Interviewer: How does a nanobody grip a surface where acidic side chains sit right beside nonpolar patches? That is the problem at this largely helical site on the regulatory protein RecX from Pseudomonadota.

The target is: MRDLALAYAGRYATTAAKLKHYLQRKIRERGWANDDEPQVDGLIARFVELGYIDDEAFAEMRQRELLRRGYGARRVEQALHHAGVDSDRIDLPPPSESETRSAALAFARRRRLGPFGAEPPDPRTREKQLAALVRAGHDFEAARAMVDARSEEEAEEWAFGDGE

The starting nanobody is: QVQLVESGGGVVQPGRSLRLSCAASGFTFPPFLEGWYRQAPGKQRELVAYIHVLTSKTRYADSVKGRFTISRDNSKNTMYLQMNSLKPEDTAVYYCARSKGYGFLNAYWGQGTQVTVSS

Here is the predicted structure of the unmutated complex.
Amino acid sequence: MRDLALAYAGRYATTAAKLKHYLQRKIRERGWANDDEPQVDGLIARFVELGYIDDEAFAEMRQRELLRRGYGARRVEQALHHAGVDSDRIDLPPPSESETRSAALAFARRRRLGPFGAEPPDPRTREKQLAALVRAGHDFEAARAMVDARSEEEAEEWAFGDGE
Amino acid sequence: QVQLVESGGGVVQPGRSLRLSCAASGFTFPPFLEGWYRQAPGKQRELVAYIHVLTSKTRYADSVKGRFTISRDNSKNTMYLQMNSLKPEDTAVYYCARSKGYGFLNAYWGQGTQVTVSS
Repeated sequence: MRDLALAYAGRYATTAAKLKHYLQRKIRERGWANDDEPQVDGLIARFVELGYIDDEAFAEMRQRELLRRGYGARRVEQALHHAGVDSDRIDLPPPSESETRSAALAFARRRRLGPFGAEPPDPRTREKQLAALVRAGHDFEAARAMVDARSEEEAEEWAFGDGE
Repeated sequence: QVQLVESGGGVVQPGRSLRLSCAASGFTFPPFLEGWYRQAPGKQRELVAYIHVLTSKTRYADSVKGRFTISRDNSKNTMYLQMNSLKPEDTAVYYCARSKGYGFLNAYWGQGTQVTVSS
């Protein structure tokens, strides 16, 4: 069991919950005794003690990574929840308005939305572009600000909150 | 090419203080975690303390909490361990480590510096 945990934690970005689920699956696949769960919890506690796993470090880096890729706050929250990060055990503030606006701009640039495309979007393309930003975790205000901007500069000014 | 170099070890009397330094060079990526481990003769290497490089949040082993302080100077790419109220039980080779991922499994290691606490 320890060797499986070392291989998993050494290969994948992980949390205590993800490692626990992996080990529980391997126990079922290998037909181990039903009382192996206390051994799993003890092993995970040992990995946390040794510094092999840090859920707060995972959450901080995952949030930063997703924002840099242009995902919004709702997508960040979903990703941390799916990774099993216990919000009662970590101190991670949600993304700021500035970080969220910068992420929307980054998404629009990467996907060539609104003014970042070759041509202004027609009504059907506009709706698809708004939906893409909403699916990426941005609110409607941010989606409209990116897609309906008349120029790249207008979108950038909205994101950074200044006129100059 | 990548290198971690510890310094500041030595022989001290119980109750005295030492400050260890770890200078990092040759890395092309930002660190996430940096920390200190120690290994006494005949014992396994144990975690002493670590710091989240971006947030400066710290964690300590129970055996050193309140006596040891980890810190980092980002401008010098150097990590420190202030060791106060040293005890004979703190005698060990101290290693600095830099994480490759979100923990110290398969970390980069320094060569170690000896700390000896005796009368």

Designer: Every structure and verdict on binding here is a prediction from a modelled interface, with nothing measured. Numbering runs sequentially along each chain, without an antibody scheme.

Interviewer: Each mutant faces the incumbent, the best design so far. What does H52F in CDR2 do?

Designer: The modelled interface improves, so the replacement stays. His52 hydrogen-bonds to target Asp54 and rests against Glu56 and Ala57. Phe52 gives up the bond but keeps the packing, which suggests a nonpolar ring suits this spot.

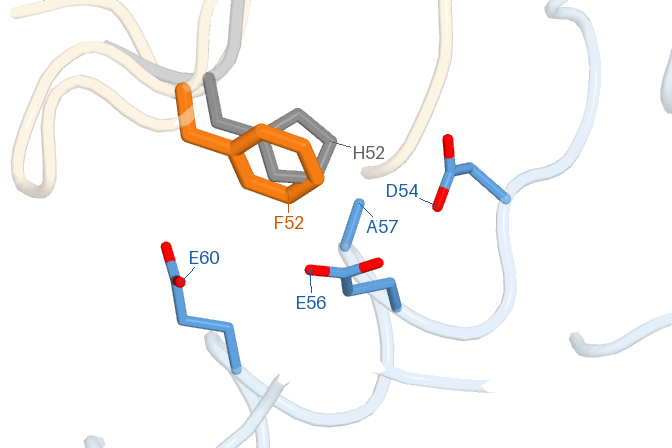
H52F, with the old side chain gray, the new one orange, and target Asp54, Glu56, Ala57 and Glu60 blue. The close-ups each come from a single predicted structure, whose polar contacts are dashed; only those that persist from model to model count as bonds in the text.

Interviewer: And F52L at the same position?

Designer: Computed binding goes down, and Phe52 remains. Leucine still meets target Glu56 and Ala57, but binder Leu33 loses Ala57, and new contacts elsewhere in CDR2 do not compensate. A flat ring may fit this helix better than a branched chain.

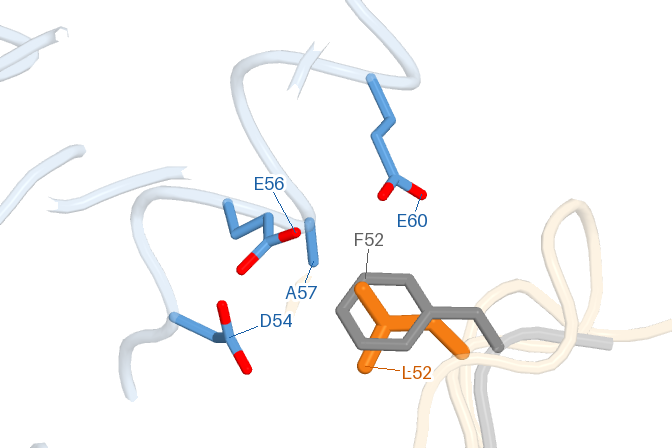
F52L beside target Asp54, Glu56, Ala57 and Glu60.

Interviewer: What about reversing a CDR2 charge with K57E?

Designer: The modelled interface deteriorates sharply. Lys57 forms salt bridges with target Glu56 and Glu60 and hydrogen-bonds to the Asp91 backbone. The mutant cannot be placed reliably, plausibly because those acids repel glutamate.

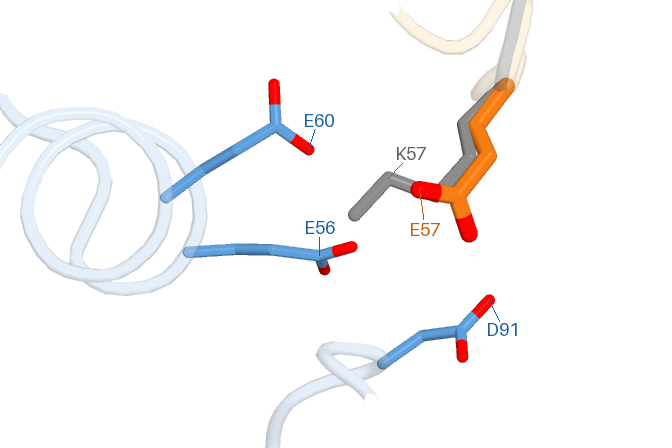
K57E laid onto the incumbent's pose, near target Glu56, Glu60 and Asp91.

Interviewer: How do Y102L and F104M fare in CDR3?

Designer: Computed binding is about level, so neither is kept. Leu102 covers target Ala13, Phe58 and Met61 as tyrosine does. Met104 loses the packing against target Gly51 but retains the backbone hydrogen bond, which needs no ring.

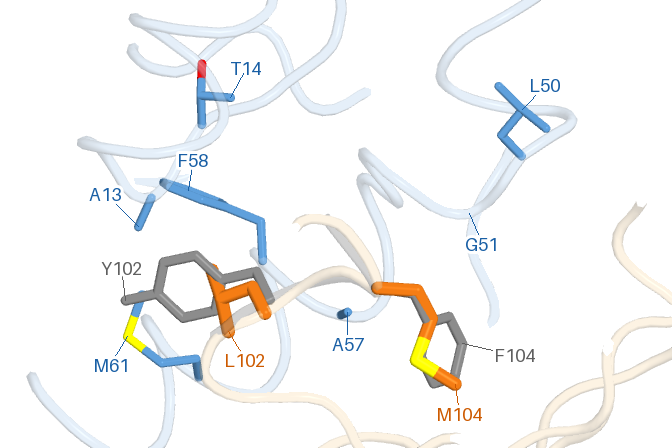
Y102L and F104M with target Ala13, Gly51, Phe58 and Met61.

Interviewer: And F32Y with L33K, in CDR1?

Designer: Computed binding goes far down. In the incumbent, Phe32 lies against target Ala57, Glu60 and Met61, and Leu33 against Ala57. The mutant has no dependable pose. Added polarity may disrupt that packing, but the two effects cannot be separated.

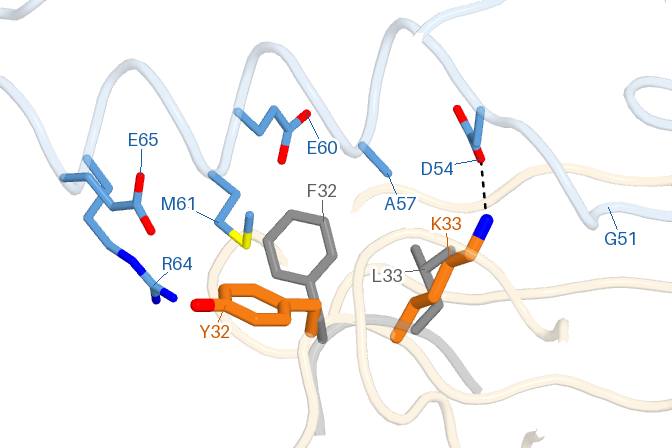
F32Y and L33K near target Ala57, Glu60 and Met61.

Interviewer: What does L33D do alone?

Designer: The modelled interface deteriorates severely, leaving no trustworthy arrangement. Leu33's nonpolar contact with target Ala57 probably suits a charge poorly, especially an acid near target Asp54.

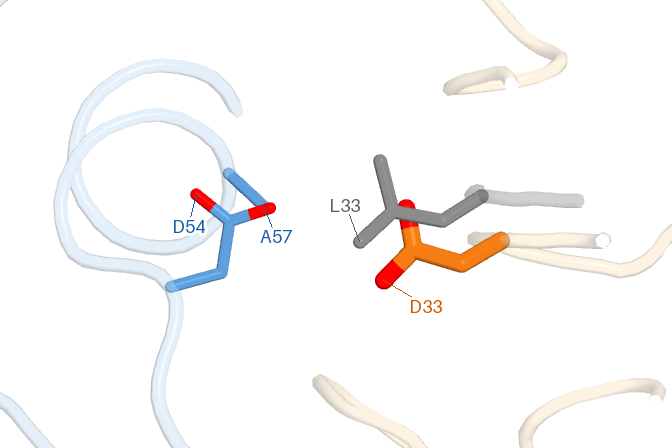
L33D beside target Asp54 and Ala57.

Interviewer: Suppose CDR2 takes F52H and T55H?

Designer: Computed binding goes down. His52 hydrogen-bonds to target Asp54 and Glu60, and His55 bonds to Glu60, which Thr55 only grazes. Binder Lys57, meanwhile, trades its salt bridge with target Glu60 for one with Asp91. The added bonds may not repay the cost of stripping water from polar groups.

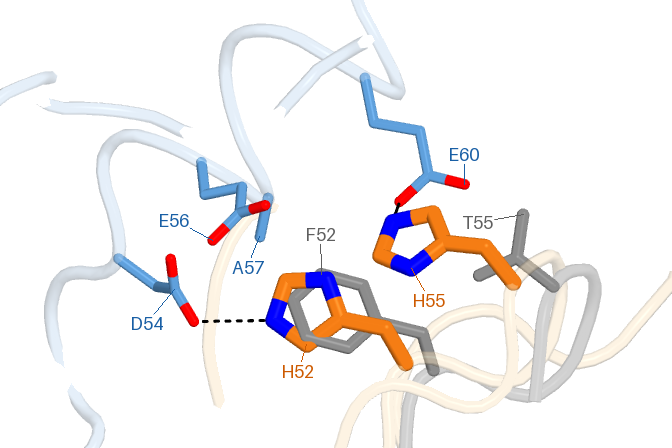
F52H and T55H with target Asp54, Glu56, Ala57 and Glu60.

Interviewer: What about F52L together with L105G in CDR3?

Designer: The modelled interface deteriorates. Leu52 keeps target Ala57 but loses Glu56. Leu105 nestles among target Leu6, Ala9, Gly10 and Tyr52, a patch that glycine hardly reaches. Since F52L is unfavorable alone, glycine's share is uncertain.

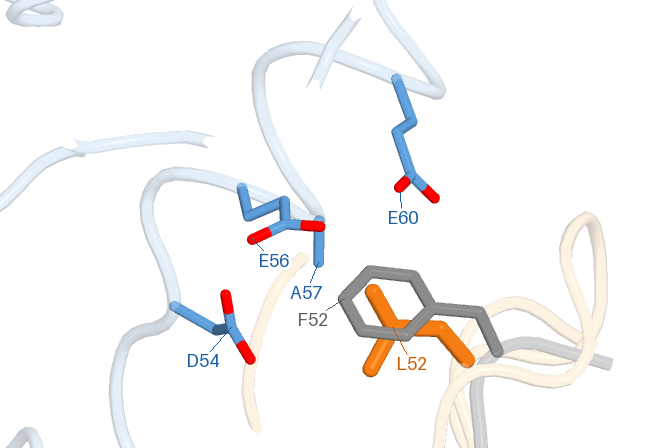
F52L near target Asp54, Glu56, Ala57 and Glu60.

Interviewer: And Y50N with F52W, both in CDR2?

Designer: Computed binding drops steeply. Tyr50 packs against target Asp54 and hydrogen-bonds to it, whereas the shorter Asn50 scarcely reaches it. Trp52 adds a bond to target Glu60, but binder Lys57 and Phe32 lose their contacts there. Either the missing tyrosine or the bulkier ring could be responsible.

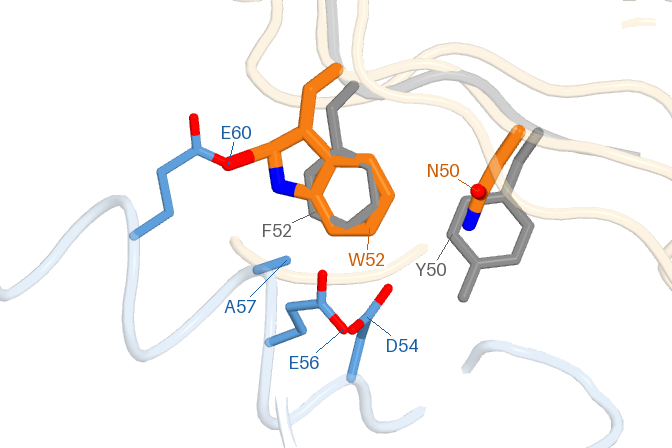
Y50N and F52W beside target Asp54, Glu56, Ala57 and Glu60.

Interviewer: Further along that loop, what do L54Y and T55S give?

Designer: The modelled interface improves, making this mutant the incumbent. Tyr54 leans on target Arg64, as leucine does, while Ser55 turns threonine's faint touch on target Glu60 into a hydrogen bond. Aromatic rings often pair well with arginine, so either replacement could contribute.

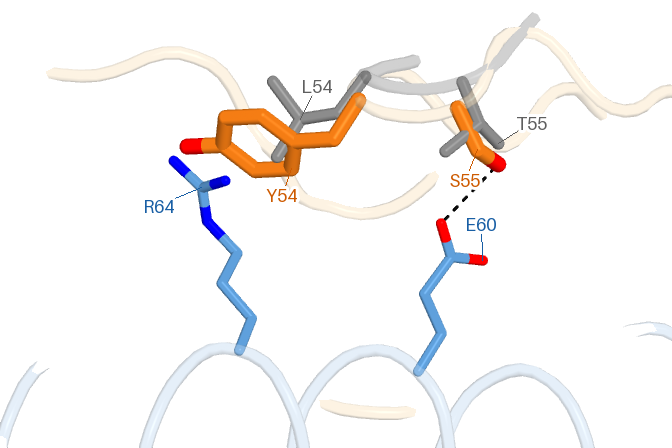
L54Y and T55S with target Glu60 and Arg64.

Interviewer: How about K100F in CDR3?

Designer: Computed binding hardly moves, and Lys100 stays. Neither side chain holds a steady contact with RecX, and shifts elsewhere bring no net benefit.

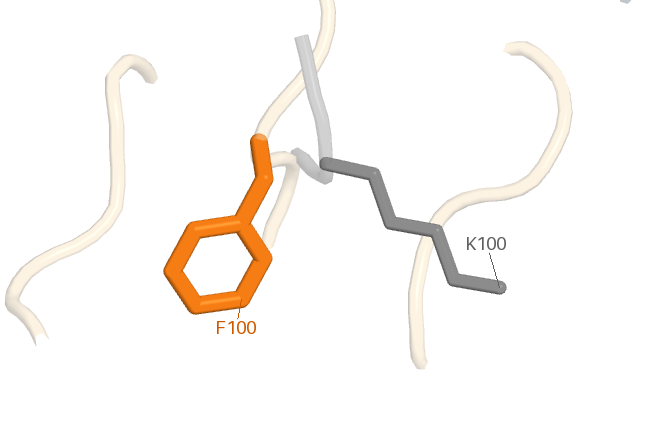
K100F, with no target residue close enough to draw.

Interviewer: And L105R in the same loop?

Designer: The modelled interface deteriorates greatly. In this incumbent, Leu105 sits against target Ala9 and Tyr52. The mutant's placement is unreliable, but a long, charged side chain probably fits that nonpolar patch poorly.

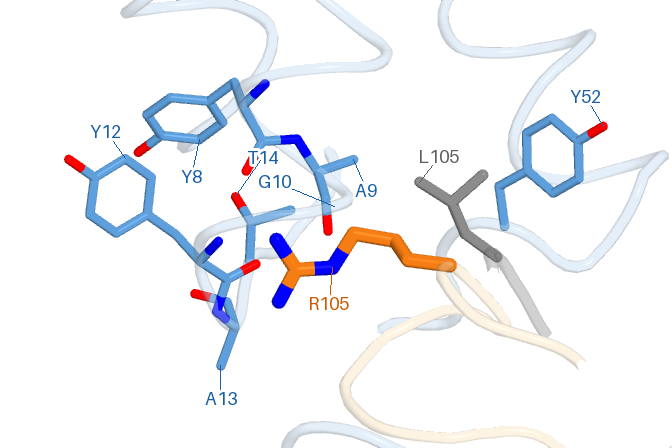
L105R laid onto the incumbent's pose, near target Ala9, Gly10 and Tyr52.

Interviewer: What happens when F52G removes a CDR2 side chain?

Designer: Computed binding falls a long way. Phe52's packing against target Glu56 and Ala57 disappears. Binder Tyr50 also stops packing against target Asp54, and binder Lys57 loses its bridge to Glu60, so the ring may support its neighbours too.

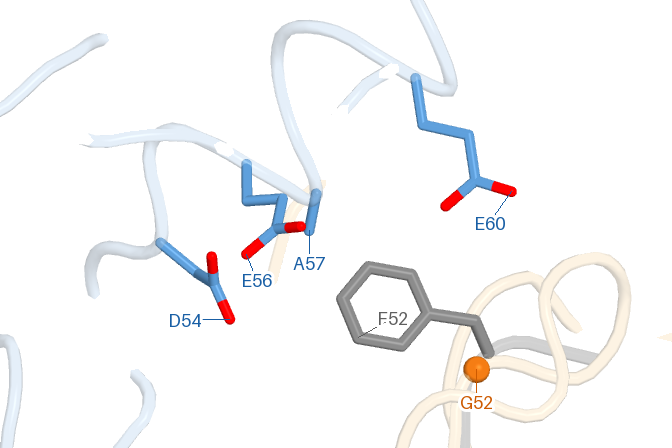
F52G beside target Asp54, Glu56, Ala57 and Glu60.

Interviewer: And adding a side chain in CDR3, with G103K?

Designer: The modelled interface is about as good as before, so the incumbent stands. Gly103 only brushes target Gly51 and Tyr52, while Lys103 hydrogen-bonds to the backbones of target Ala9 and Tyr12. The contacts do not explain why this brings no gain.

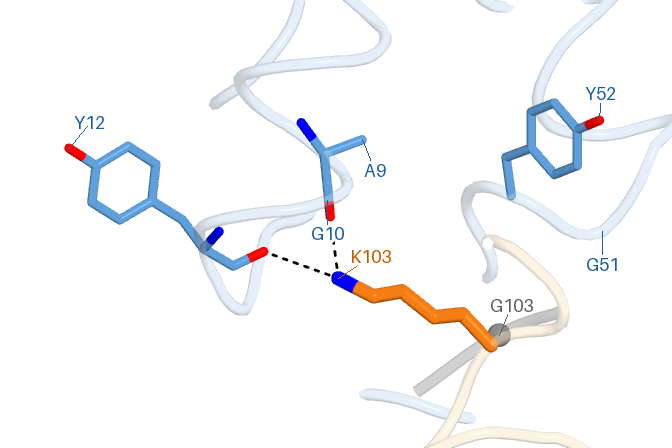
G103K with target Ala9, Tyr12, Gly51 and Tyr52.

Interviewer: What about G103L paired with F104N?

Designer: Computed binding goes down sharply, and no convincing pose emerges. The incumbent's Phe104 holds target Gly51 through packing and a backbone bond, with Gly103 alongside. Leucine might crowd the loop, or asparagine might be too polar; neither is tested alone.

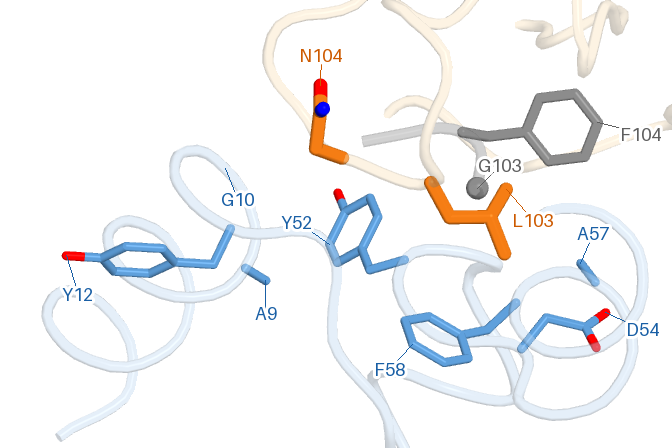
G103L and F104N near target Ala9, Gly10, Tyr52 and Asp54.

Interviewer: How do Y54F in CDR2 and G101I in CDR3 fare?

Designer: Computed binding holds roughly steady, and neither is carried forward. Phe54 still meets target Arg64, so that contact appears not to need the hydroxyl. Ile101 packs against target Met61, which glycine only skims, without a net advantage for the pair.

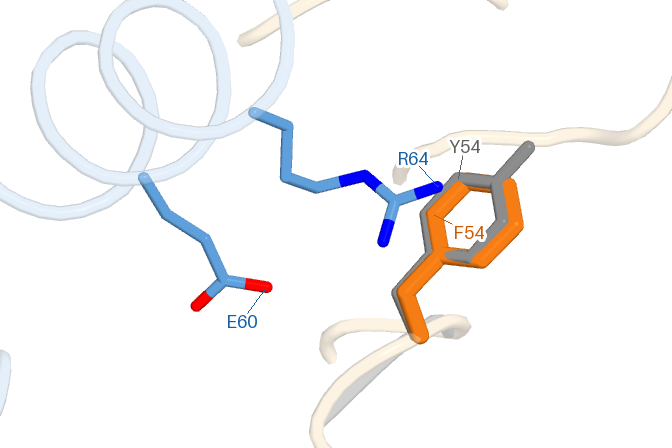
Y54F beside target Glu60 and Arg64.

Interviewer: And Y102S with F104L, in CDR3?

Designer: The modelled interface improves, and both are kept. Ser102 gives up tyrosine's contact with target Ala13 and its bond to Glu65, but retains Phe58 and Met61 and adds Ala57. Leu104 keeps only the backbone bond to target Gly51. Binder Tyr50 and Phe52 gain packing, so perhaps smaller CDR3 side chains let CDR2 settle closer. The credit belongs to the pair.

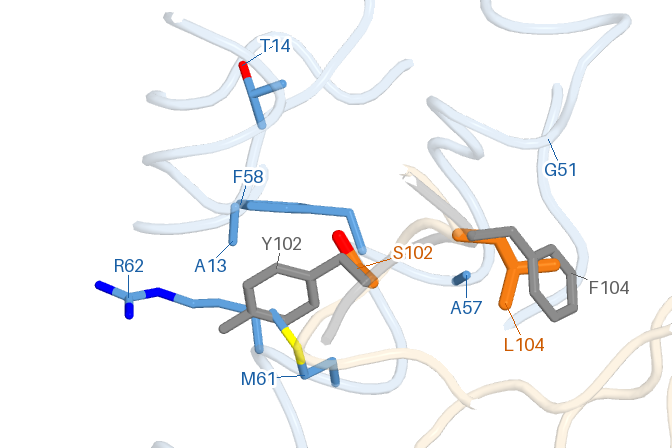
Y102S and F104L with target Gly51, Ala57, Phe58 and Met61.

Interviewer: Which design is best overall?

Designer: The one carrying H52F, L54Y, T55S, Y102S and F104L. Its interface is confidently modelled, and its computed binding is far above the start's.

Its sequence is: QVQLVESGGGVVQPGRSLRLSCAASGFTFPPFLEGWYRQAPGKQRELVAYIFVYSSKTRYADSVKGRFTISRDNSKNTMYLQMNSLKPEDTAVYYCARSKGSGLLNAYWGQGTQVTVSS

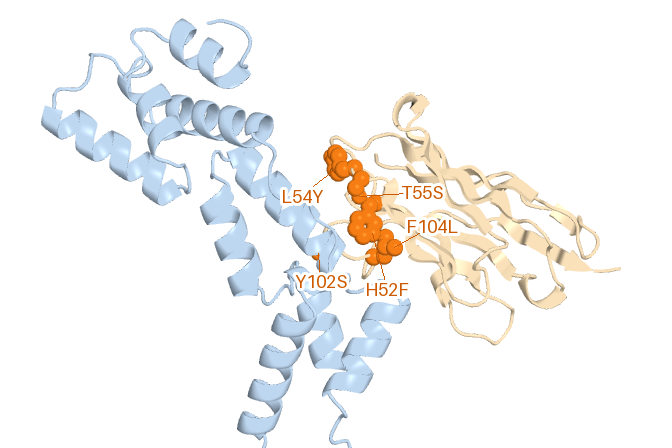
The whole final complex, with the target pale blue, the binder pale orange, and side chains that differ from the start as orange spheres.

Interviewer: So what does this target want from a binder?

Designer: The predictions favor nonpolar packing around target Ala57 and Met61, supplied by binder Phe32, Leu33 and Phe52. The surrounding acids call for polar partners: binder Tyr50 for target Asp54, binder Ser55 for target Glu60, and positive charges at binder Lys57 and Arg59. An aromatic residue at binder position 54 is accommodated against target Arg64.

In CDR3, they favor the smaller pair Ser102 and Leu104, with the backbone bond to target Gly51 intact, and Leu105 on the patch around target Ala9 and Tyr52. Framework Tyr37 and Leu47 hold target Leu50.

On the binder, they argue against charge at 33 or 105, an acid at 57, shrinking Phe52, and assuming that extra hydrogen bonds make a better interface.